Side-chain swaps in a nanobody against a Rhizophagus DUF55 protein

The target is a DUF55-domain-containing protein from Rhizophagus, possibly a single domain of it: MKFWIGVVSNDHVKIGIKEGFAQFGHGKLSPIKRLGNGDIIIYYSPREEMNVKSLAIKGFTAIGVVEGKIPYNPPGPARVKVKYLKTKKYLHIHDVLDNLTFIKNKKRWGILFRRSLFEINKQDFMLILKNMVDEEIYKQFE

The starting binder is a 113-residue nanobody: DVQLQASGGGSVQAGGSLRLSCVASQNISDFILMGWYRQVPGSQRERVALIAVDSADYAGSVEGRFTISRDNAKNSIYLQMNNLKPEDSAVYYCRALLDTSYWGQGTQVTVSS

Predicted complex (target, then binder):
């Protein structure tokens, strides 16, 4: 079981939740190939939309479990089927910035989120999860 | 309503093996994840193993000795417990997550030195 951060605008996160899928890098295949069934994805959203003038979010917006690959039909996007956890709130990055072990340089933390999909350890996953879901859910992983 | 039925507990000597089973009242492919937990009297329940689709996660104290698996055709998950130690003695519970958590009844595991 691996834990991942995917960087996606919140409007696309909302579509993915409604339709039960995830995609990264504007629908590229290479991020999808890295995901295993039963892996967990956390979305980080820099903004509400791709437009730099849209509402800044700078936070974690959803958590889901990869259920399986969706058949890839280019030029359409590469996607995976996802079951999303029920979340109670978004988590702003500055609320946990000092405690995330994958953030080595706190002054330049934003450069890490220029990647579309990257792996994290369980400790960092649990920190994000505890702040976003009810006790019934996060105690599954304790 | 989701119902989970755990079984396969018993008494064994240290170094022995047991296999726990948990049968669900519906297709286990519908759950987000399932797992095994254990409780010693006077303590909180602790995670033993989780399974989501093809991925598993184990507590450090059981890794390499215990194996979680699932069989969708039988609506079941299993816990194969090898090289059992007295500290593995507990009531074992299965759990499933859908929109909320559902718990099975416990099955007692007792390991004698």
């Amino acid at each position: 079981m691996k834990f991942w951060i995917g960087v996606v605008s919140n409007d696309h996160v909302k579509i993915g939740i409604k339709e039960g899928f995830a995609q990264f890098g504007h629908g590229k295949l290479s991020p999808i190939k890295r995901l295993g069934n039963g892996d967990i994805i956390i979305y980080y959203s820099p903004r509400e939309e791709m437009n730099v003038k849209s509402l800044a979010i700078k936070g974690f917006t959803a958590i889901g479990v990869v259920e399986g690959k969706i058949p890839y039909n280019p030029p359409g996007p590469a996607r995976v089927k996802v079951k999303y956890l029920k979340t109670k709130k978004y988590l702003h990055i500055h609320d946990v910035l000092d405690n995330l072990t994958f953030i080595k340089n706190k002054k330049r933390w934003g450069i890490l989120f220029r990647r579309s999909l990257f792996e994290i350890n369980k400790q960092d996953f649990m920190l994000i999860l505890k702040n976003m879901v009810d006790e019934e859910i996060y105690k599954q992983f304790e | 309503d989701v119902q989970l039925q755990a079984s396969g507990g018993g008494s064994v000597q240290a170094g022995g093996s047991l296999r726990l089973s948990c049968v669900a009242s519906q297709n286990i492919s519908d759950f987000i994840l399932m797992g095994w937990y254990r409780q010693v009297p006077g303590s909180q329940r602790e995670r033993v193993a989780l399974i989501a689709v093809d991925s598993a996660d184990y507590a450090g104290s059981v890794e390499g000795r215990f194996t979680i698996s699932r069989d969708n055709a039988k609506n079941s998950i299993y816990l194969q417990m090898n090289n059992l130690k007295p500290e593995d003695s507990a009531v074992y519970y299965c759990r499933a997550l859908l929109d909320t958590s559902y718990w099975g009844q416990g099955t007692q595991v007792t390991v004698s030195s």

The site on the target combines a strand surface around Val65 and Lys83, loop positions such as Met1, Asn37 and Leu85, and a helical stretch from Glu136 to Phe141. The binder's CDR1 lies against the strands and Phe141, CDR2 reaches Met1, Asn37, Gly38 and Lys122, and CDR3 meets the helix. Numbering is sequential along each chain, rather than by an antibody scheme.

All structures and outcomes here are computed from predicted interfaces, not measured. Each step makes swaps in the binder and is compared with the parent sequence, the best design up to that point.

Step 1. Bearing p.Asp30Glu/p.Asp54Leu, the binder is predicted to bind much less strongly. In the parent, the backbone of CDR1's Asp30 hydrogen-bonds to target Lys83, and CDR2's Asp54 hydrogen-bonds to target Asn37. Leucine's side chain cannot form such a bond, a plausible cost, but the variant has no reliable pose to inspect.

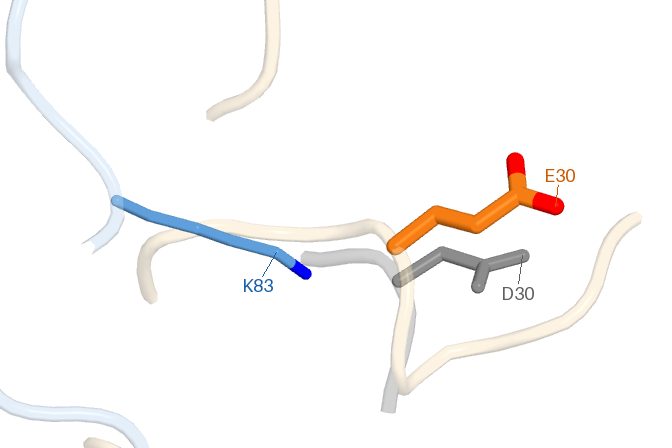
The p.Asp30Glu swap beside target Lys83, with the old side chain gray, the new one orange and target residues blue. These views use one predicted model apiece and draw its polar contacts as dashes; only those that persist from model to model count as bonds in the text.

Step 2. The swaps p.Leu50Ala/p.Ser101Ala make predicted binding far worse. Leu50 in CDR2 rests on target Gln140 and Phe141, while Ser101 in CDR3 hydrogen-bonds to target Glu136 and Gln140. Alanine removes hydrophobic bulk from one and a hydroxyl from the other, and no convincing complex emerges.

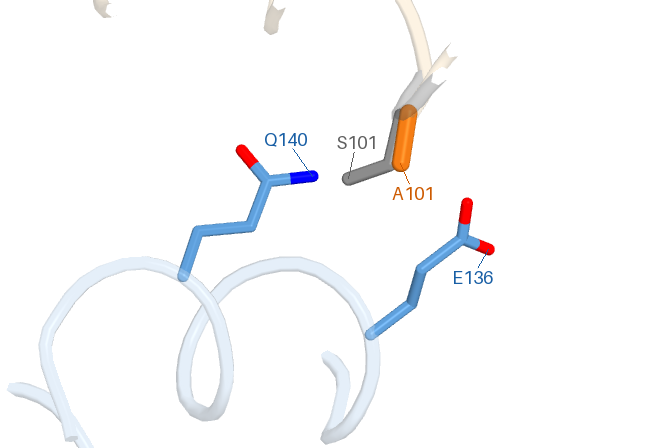
The p.Ser101Ala swap with target Glu136 and Gln140.

Step 3. For p.Asp30Glu/p.Phe31Arg/p.Leu33Asp, the model expects binding to fall sharply. All three lie in CDR1, where Phe31 only grazes target Lys83 but Leu33 lies against target Gln140 and Phe141. Burying a carboxylate beside a phenyl ring is usually costly, though with the pose uncertain this remains a guess.

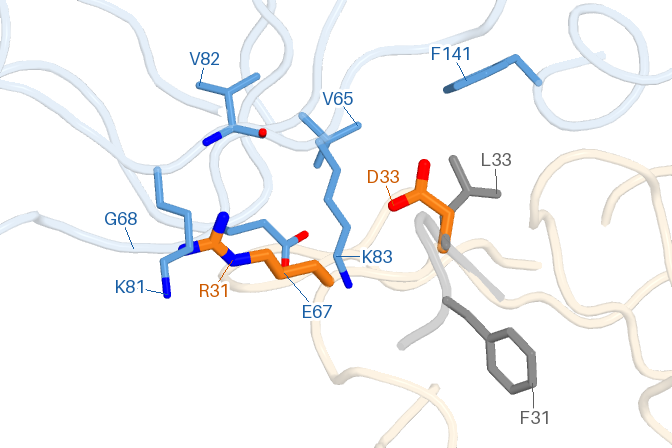
The p.Leu33Asp and p.Phe31Arg swaps, overlaid on the parent's pose, with target residues including Val65, Lys83 and Phe141.

Step 4. With p.Ser55Ala/p.Ser101Ala, predicted binding is about unchanged. Position 55 in CDR2 loses its hydrogen bond to the backbone of target Asn37 but still sits on target Met1 and Gly38. Ala101 gives up its hydrogen bonds and simply touches target Glu136. Both hydroxyls seem dispensable, which points to p.Leu50Ala as the likelier problem in step 2.

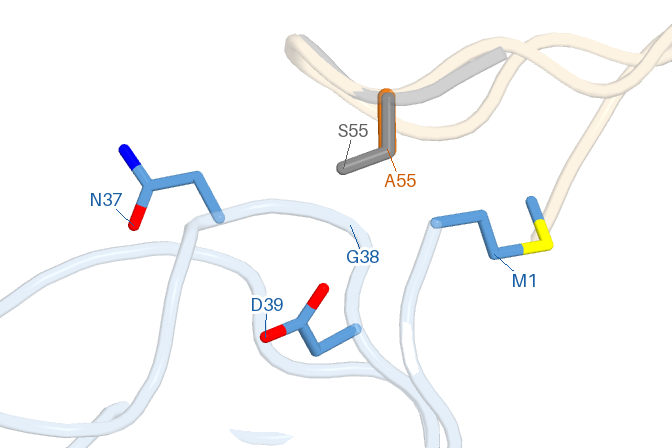
The p.Ser55Ala swap with target Met1, Asn37, Gly38 and Asp39.

Step 5. The swaps p.Leu50Asp/p.Val53Ile/p.Asp54Ile leave modelled binding much weaker. These CDR2 changes put a charge where leucine covered target Phe141, enlarge the valine lying on target Asn37, Gly38 and Glu67, and remove a hydrogen-bonding partner for Asn37. Any could contribute, and the model cannot place the binder with confidence.

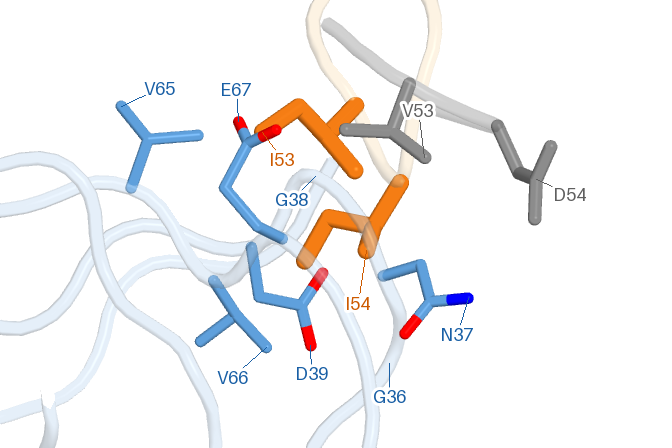
The p.Val53Ile and p.Asp54Ile swaps, overlaid on the parent's pose, with target residues including Asn37, Gly38 and Glu67.

Step 6. For p.Ile32Phe/p.Leu50Val/p.Ser101His, binding is expected to drop steeply. In CDR1, Phe32 keeps isoleucine's contacts with target Val65 and Leu85, trading Lys83 for Ile40, Gly64 and Tyr84. His101 still hydrogen-bonds to target Glu136, but no longer to Gln140. The shorter Val50 leaves target Phe141, binder Ala52 leaves target Gly38, and binder Arg95 loses its salt bridge to Glu136. Uncovering Phe141 may be part of the cost.

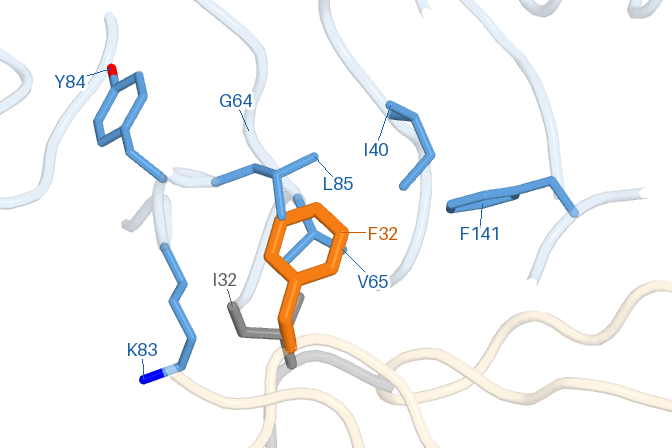
The p.Ile32Phe swap among target residues including Ile40, Val65, Tyr84 and Leu85.

Step 7. Carrying p.Ser29Asn/p.Leu50Phe, the binder is predicted to bind less strongly. Asn29 in CDR1 preserves the backbone hydrogen bond to target Lys83. Phe50 keeps target Phe141 but exchanges Gln140 for Met1, and the binder's framework residue Arg47 stops packing against Phe141. Despite new hydrogen bonds elsewhere, the ring may fit this space less well than leucine.

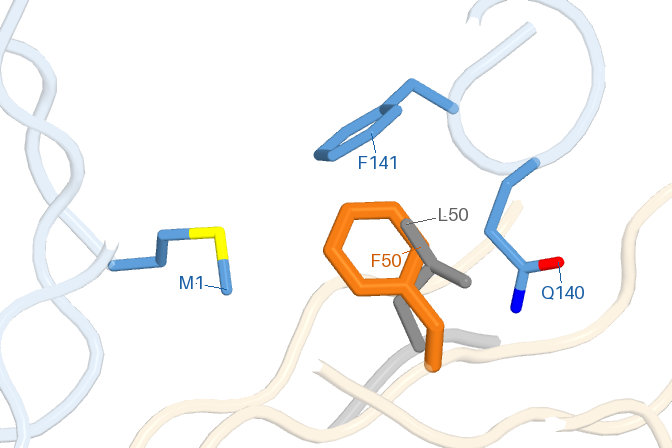
The p.Leu50Phe swap with target Met1, Gln140 and Phe141.

Step 8. The pair p.Ser29Thr/p.Asp54Ala makes computed binding worse. Thr29 also keeps the backbone bond to target Lys83, whereas Ala54 loses the hydrogen bond to target Asn37 and scarcely reaches it. Binder Arg95 trades its salt bridge with target Glu136 for a hydrogen bond to Gln140. As in steps 1 and 5, the result is consistent with Asn37 needing a polar partner.

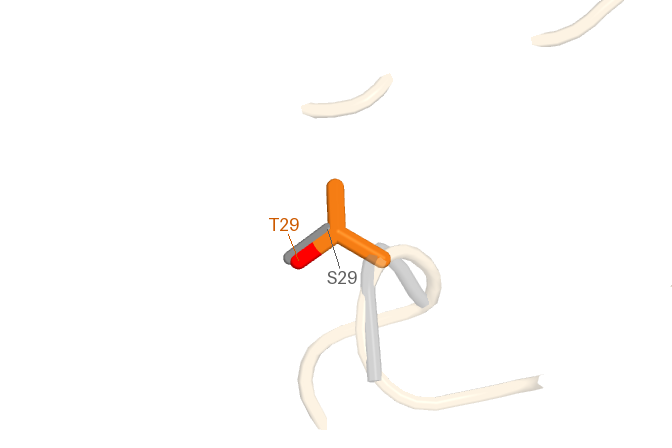
The p.Ser29Thr swap, with no target residue near enough to be drawn.

Step 9. For p.Leu33Ile/p.Ser55Ala, the model expects binding to rise. Where leucine touched target Gln140 and Phe141, Ile33 touches Val65 and Phe141, so its branched shape may suit this hydrophobic patch better. Ala55 again keeps target Met1 and Gly38 without the bond to Asn37. Neither swap is tested alone, and both enter the parent sequence.

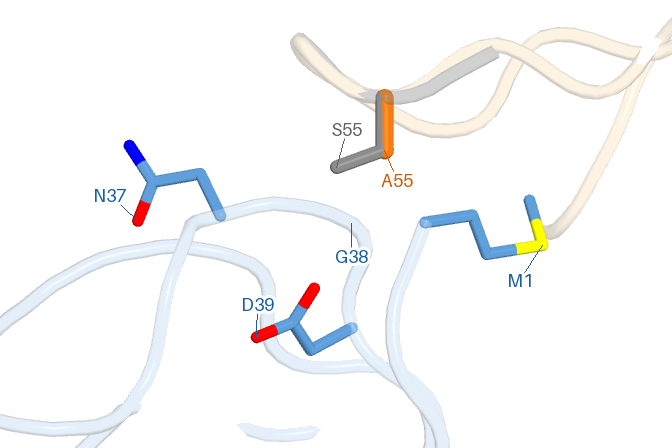
The p.Ser55Ala swap beside target Met1, Asn37, Gly38 and Asp39.

Step 10. With p.Asp30Glu/p.Leu97Val, the binder is predicted to bind far less strongly. Glu30 retains the backbone bond to target Lys83. In CDR3, Leu97 touched target Ile137 and Gln140, and the shorter valine here reaches only Gln140. So small a change in contacts does not readily explain so large a loss.

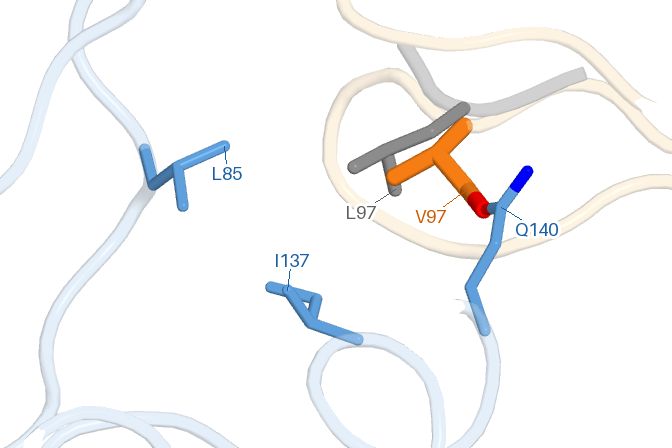
The p.Leu97Val swap with target Leu85, Ile137 and Gln140.

Step 11. The swaps p.Ala52Pro/p.Asp57Glu make predicted binding much worse. In CDR2, Pro52 adds target Met1 to alanine's contact with Gly38, while Glu57 lies on Met1 without aspartate's salt bridge to target Lys122. Binder Arg47 also loses its hydrogen bond and packing with target Phe141. Proline's rigid backbone may shift the loop and its neighbours, though the two swaps cannot be separated.

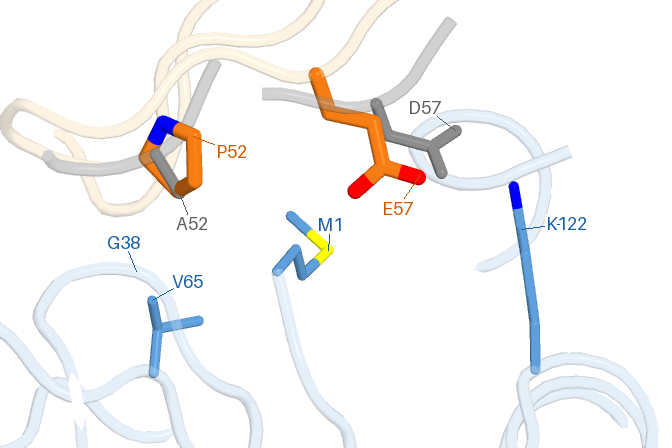
The p.Ala52Pro and p.Asp57Glu swaps with target Met1, Gly38, Val65 and Lys122.

Step 12. For p.Ile32Tyr/p.Arg95Gly, binding is expected to increase. Tyr32 gives up target Val65 but lies along Lys83, Tyr84 and Leu85, hydrogen-bonding to the Tyr84 backbone. Gly95 in CDR3 loses arginine's bond to the backbone of target Glu136, yet the backbone of binder Ala96 now bonds to target Gln140, and binder Ser101 packs against it. Removing the long side chain may let CDR3 settle onto the helix. Both swaps are carried forward.

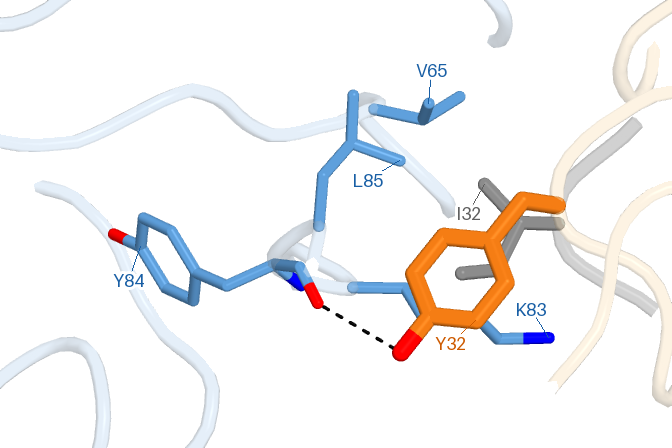
The p.Ile32Tyr swap with target Val65, Lys83, Tyr84 and Leu85.

Step 13. Bearing p.Tyr32Asp/p.Asp57Tyr, the binder shows far weaker predicted binding. A small charged group replaces the ring lying on target Tyr84 and Leu85, and a bulky ring replaces the aspartate paired with target Lys122. Lost hydrophobic cover and crowding are both plausible, but there is no trustworthy pose to check.

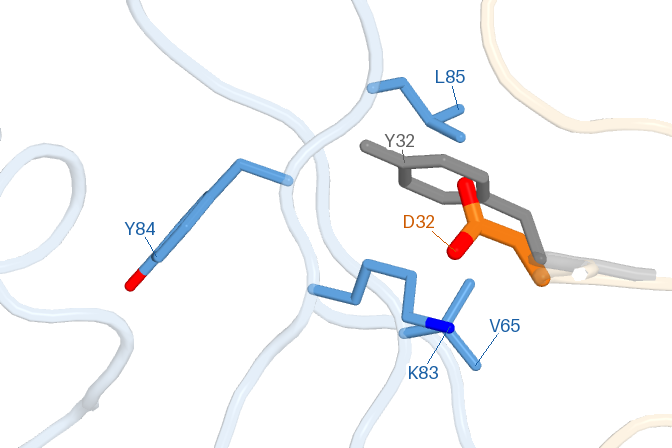
The p.Tyr32Asp swap, overlaid on the parent's pose, with target Val65, Lys83, Tyr84 and Leu85.

Step 14. The swaps p.Tyr32Ile/p.Asp57Leu/p.Leu97Val make modelled binding better. Ile32 returns to target Val65, Lys83 and Leu85, without the bond to Tyr84. Leu57 forgoes the salt bridge but still lies against target Met1 and Lys122, whose side chains both offer nonpolar surface. Val97 loses target Phe141 but, unlike in step 10, keeps Ile137 as well as Gln140. Binder Asp30 loses its backbone bond to Lys83. The gain belongs to the trio, which passes into the parent sequence, and it shows that neither the salt bridge nor the tyrosine is essential in the model.

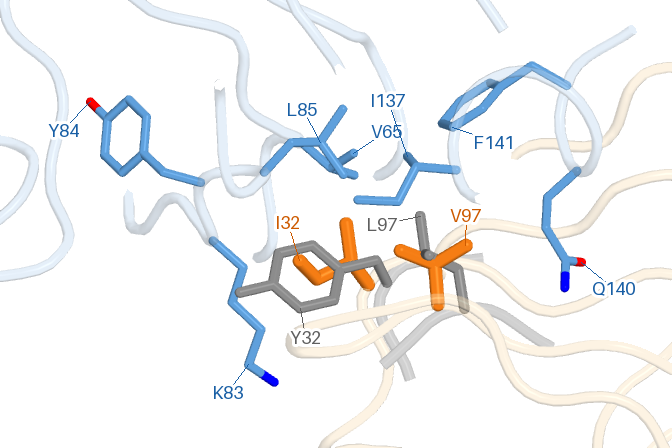
The p.Tyr32Ile and p.Leu97Val swaps with target residues including Val65, Lys83, Leu85, Ile137 and Gln140.

Step 15. For p.Ile33Asn/p.Leu50Asn/p.Leu57Phe, the model expects a large fall in binding. Both aliphatic side chains on target Phe141 become polar amides, and a ring replaces the leucine on target Met1 and Lys122. No dependable pose results, and poorer hydrophobic cover of Phe141 is a reasonable suspect.

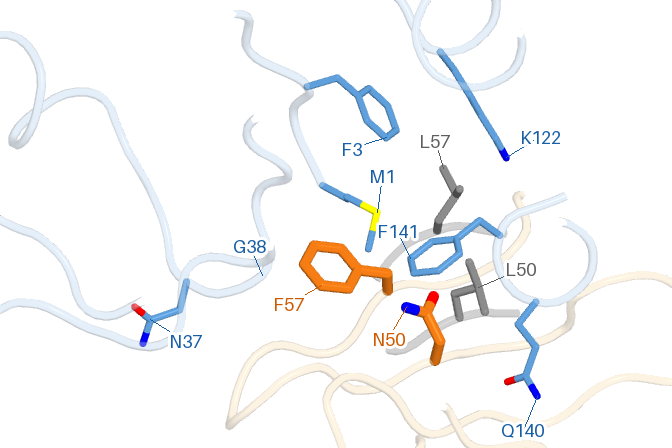
The p.Leu57Phe and p.Leu50Asn swaps with target residues including Met1, Lys122, Gln140 and Phe141.

Step 16. With p.Ser29Asn/p.Ile33Pro/p.Ala52Arg, the binder is predicted to bind much less strongly. Ser29 contacts target Lys83 through its backbone, a bond asparagine kept in step 7. Proline, however, constrains CDR1 where isoleucine met target Gln140 and Phe141, and arginine is probably too large for alanine's place against target Gly38. The pose is too uncertain to confirm either idea.

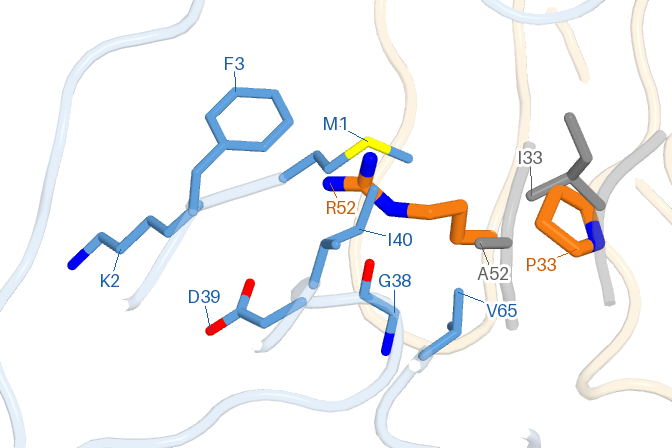
The p.Ala52Arg and p.Ile33Pro swaps, overlaid on the parent's pose, with target residues including Met1, Gly38 and Val65.

The best design overall comes from step 14 and differs from the start by p.Leu33Ile/p.Ser55Ala/p.Arg95Gly/p.Asp57Leu/p.Leu97Val. It has a confidently modelled interface and is predicted to bind far better than the starting nanobody.

Its sequence is: DVQLQASGGGSVQAGGSLRLSCVASQNISDFIIMGWYRQVPGSQRERVALIAVDAALYAGSVEGRFTISRDNAKNSIYLQMNNLKPEDSAVYYCGAVLDTSYWGQGTQVTVSS

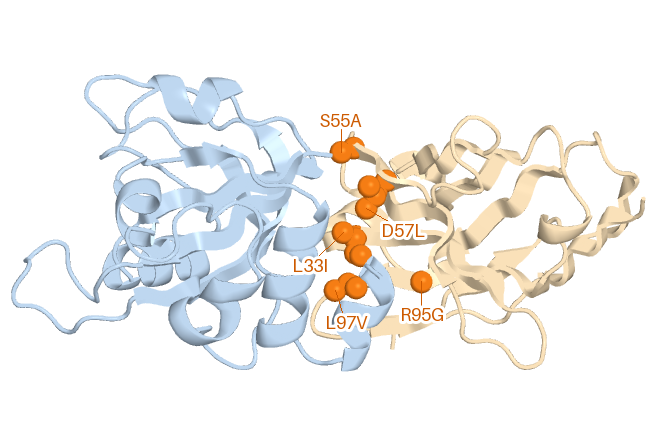
The whole final complex, with the target pale blue, the binder pale orange and side chains that differ from the start as orange spheres.

The predictions favor aliphatic cover for the target's hydrophobic surface: binder Ile33 and Leu50 on Phe141, and Ile32 on Val65 and Leu85, with tyrosine also workable at 32. In CDR2 they favor small residues at 52 and 55 against target Gly38, Asp54 as a hydrogen-bonding partner for target Asn37, and leucine at 57 against target Met1 and Lys122. Along the target helix they favor a compact CDR3, with Gly95 and with Val97 touching Ile137. Target Gln140 then takes hydrogen bonds from binder Tyr37, Ser101 and the backbones of Ala96 and Tyr102, while target Glu136 pairs with binder Thr100 and Ser101.

The swaps to avoid are less certain, because each comes in company. The predictions disfavor polar or charged residues at binder positions 33 and 50, any tested replacement of Leu50 or Asp54, aspartate at 32, proline at 33 or 52, arginine at 52, rings at 57 and glutamate at 30. Overall, they favor well-fitted nonpolar side chains and hydrogen bonds to target Gln140 over preserving the starting salt bridges.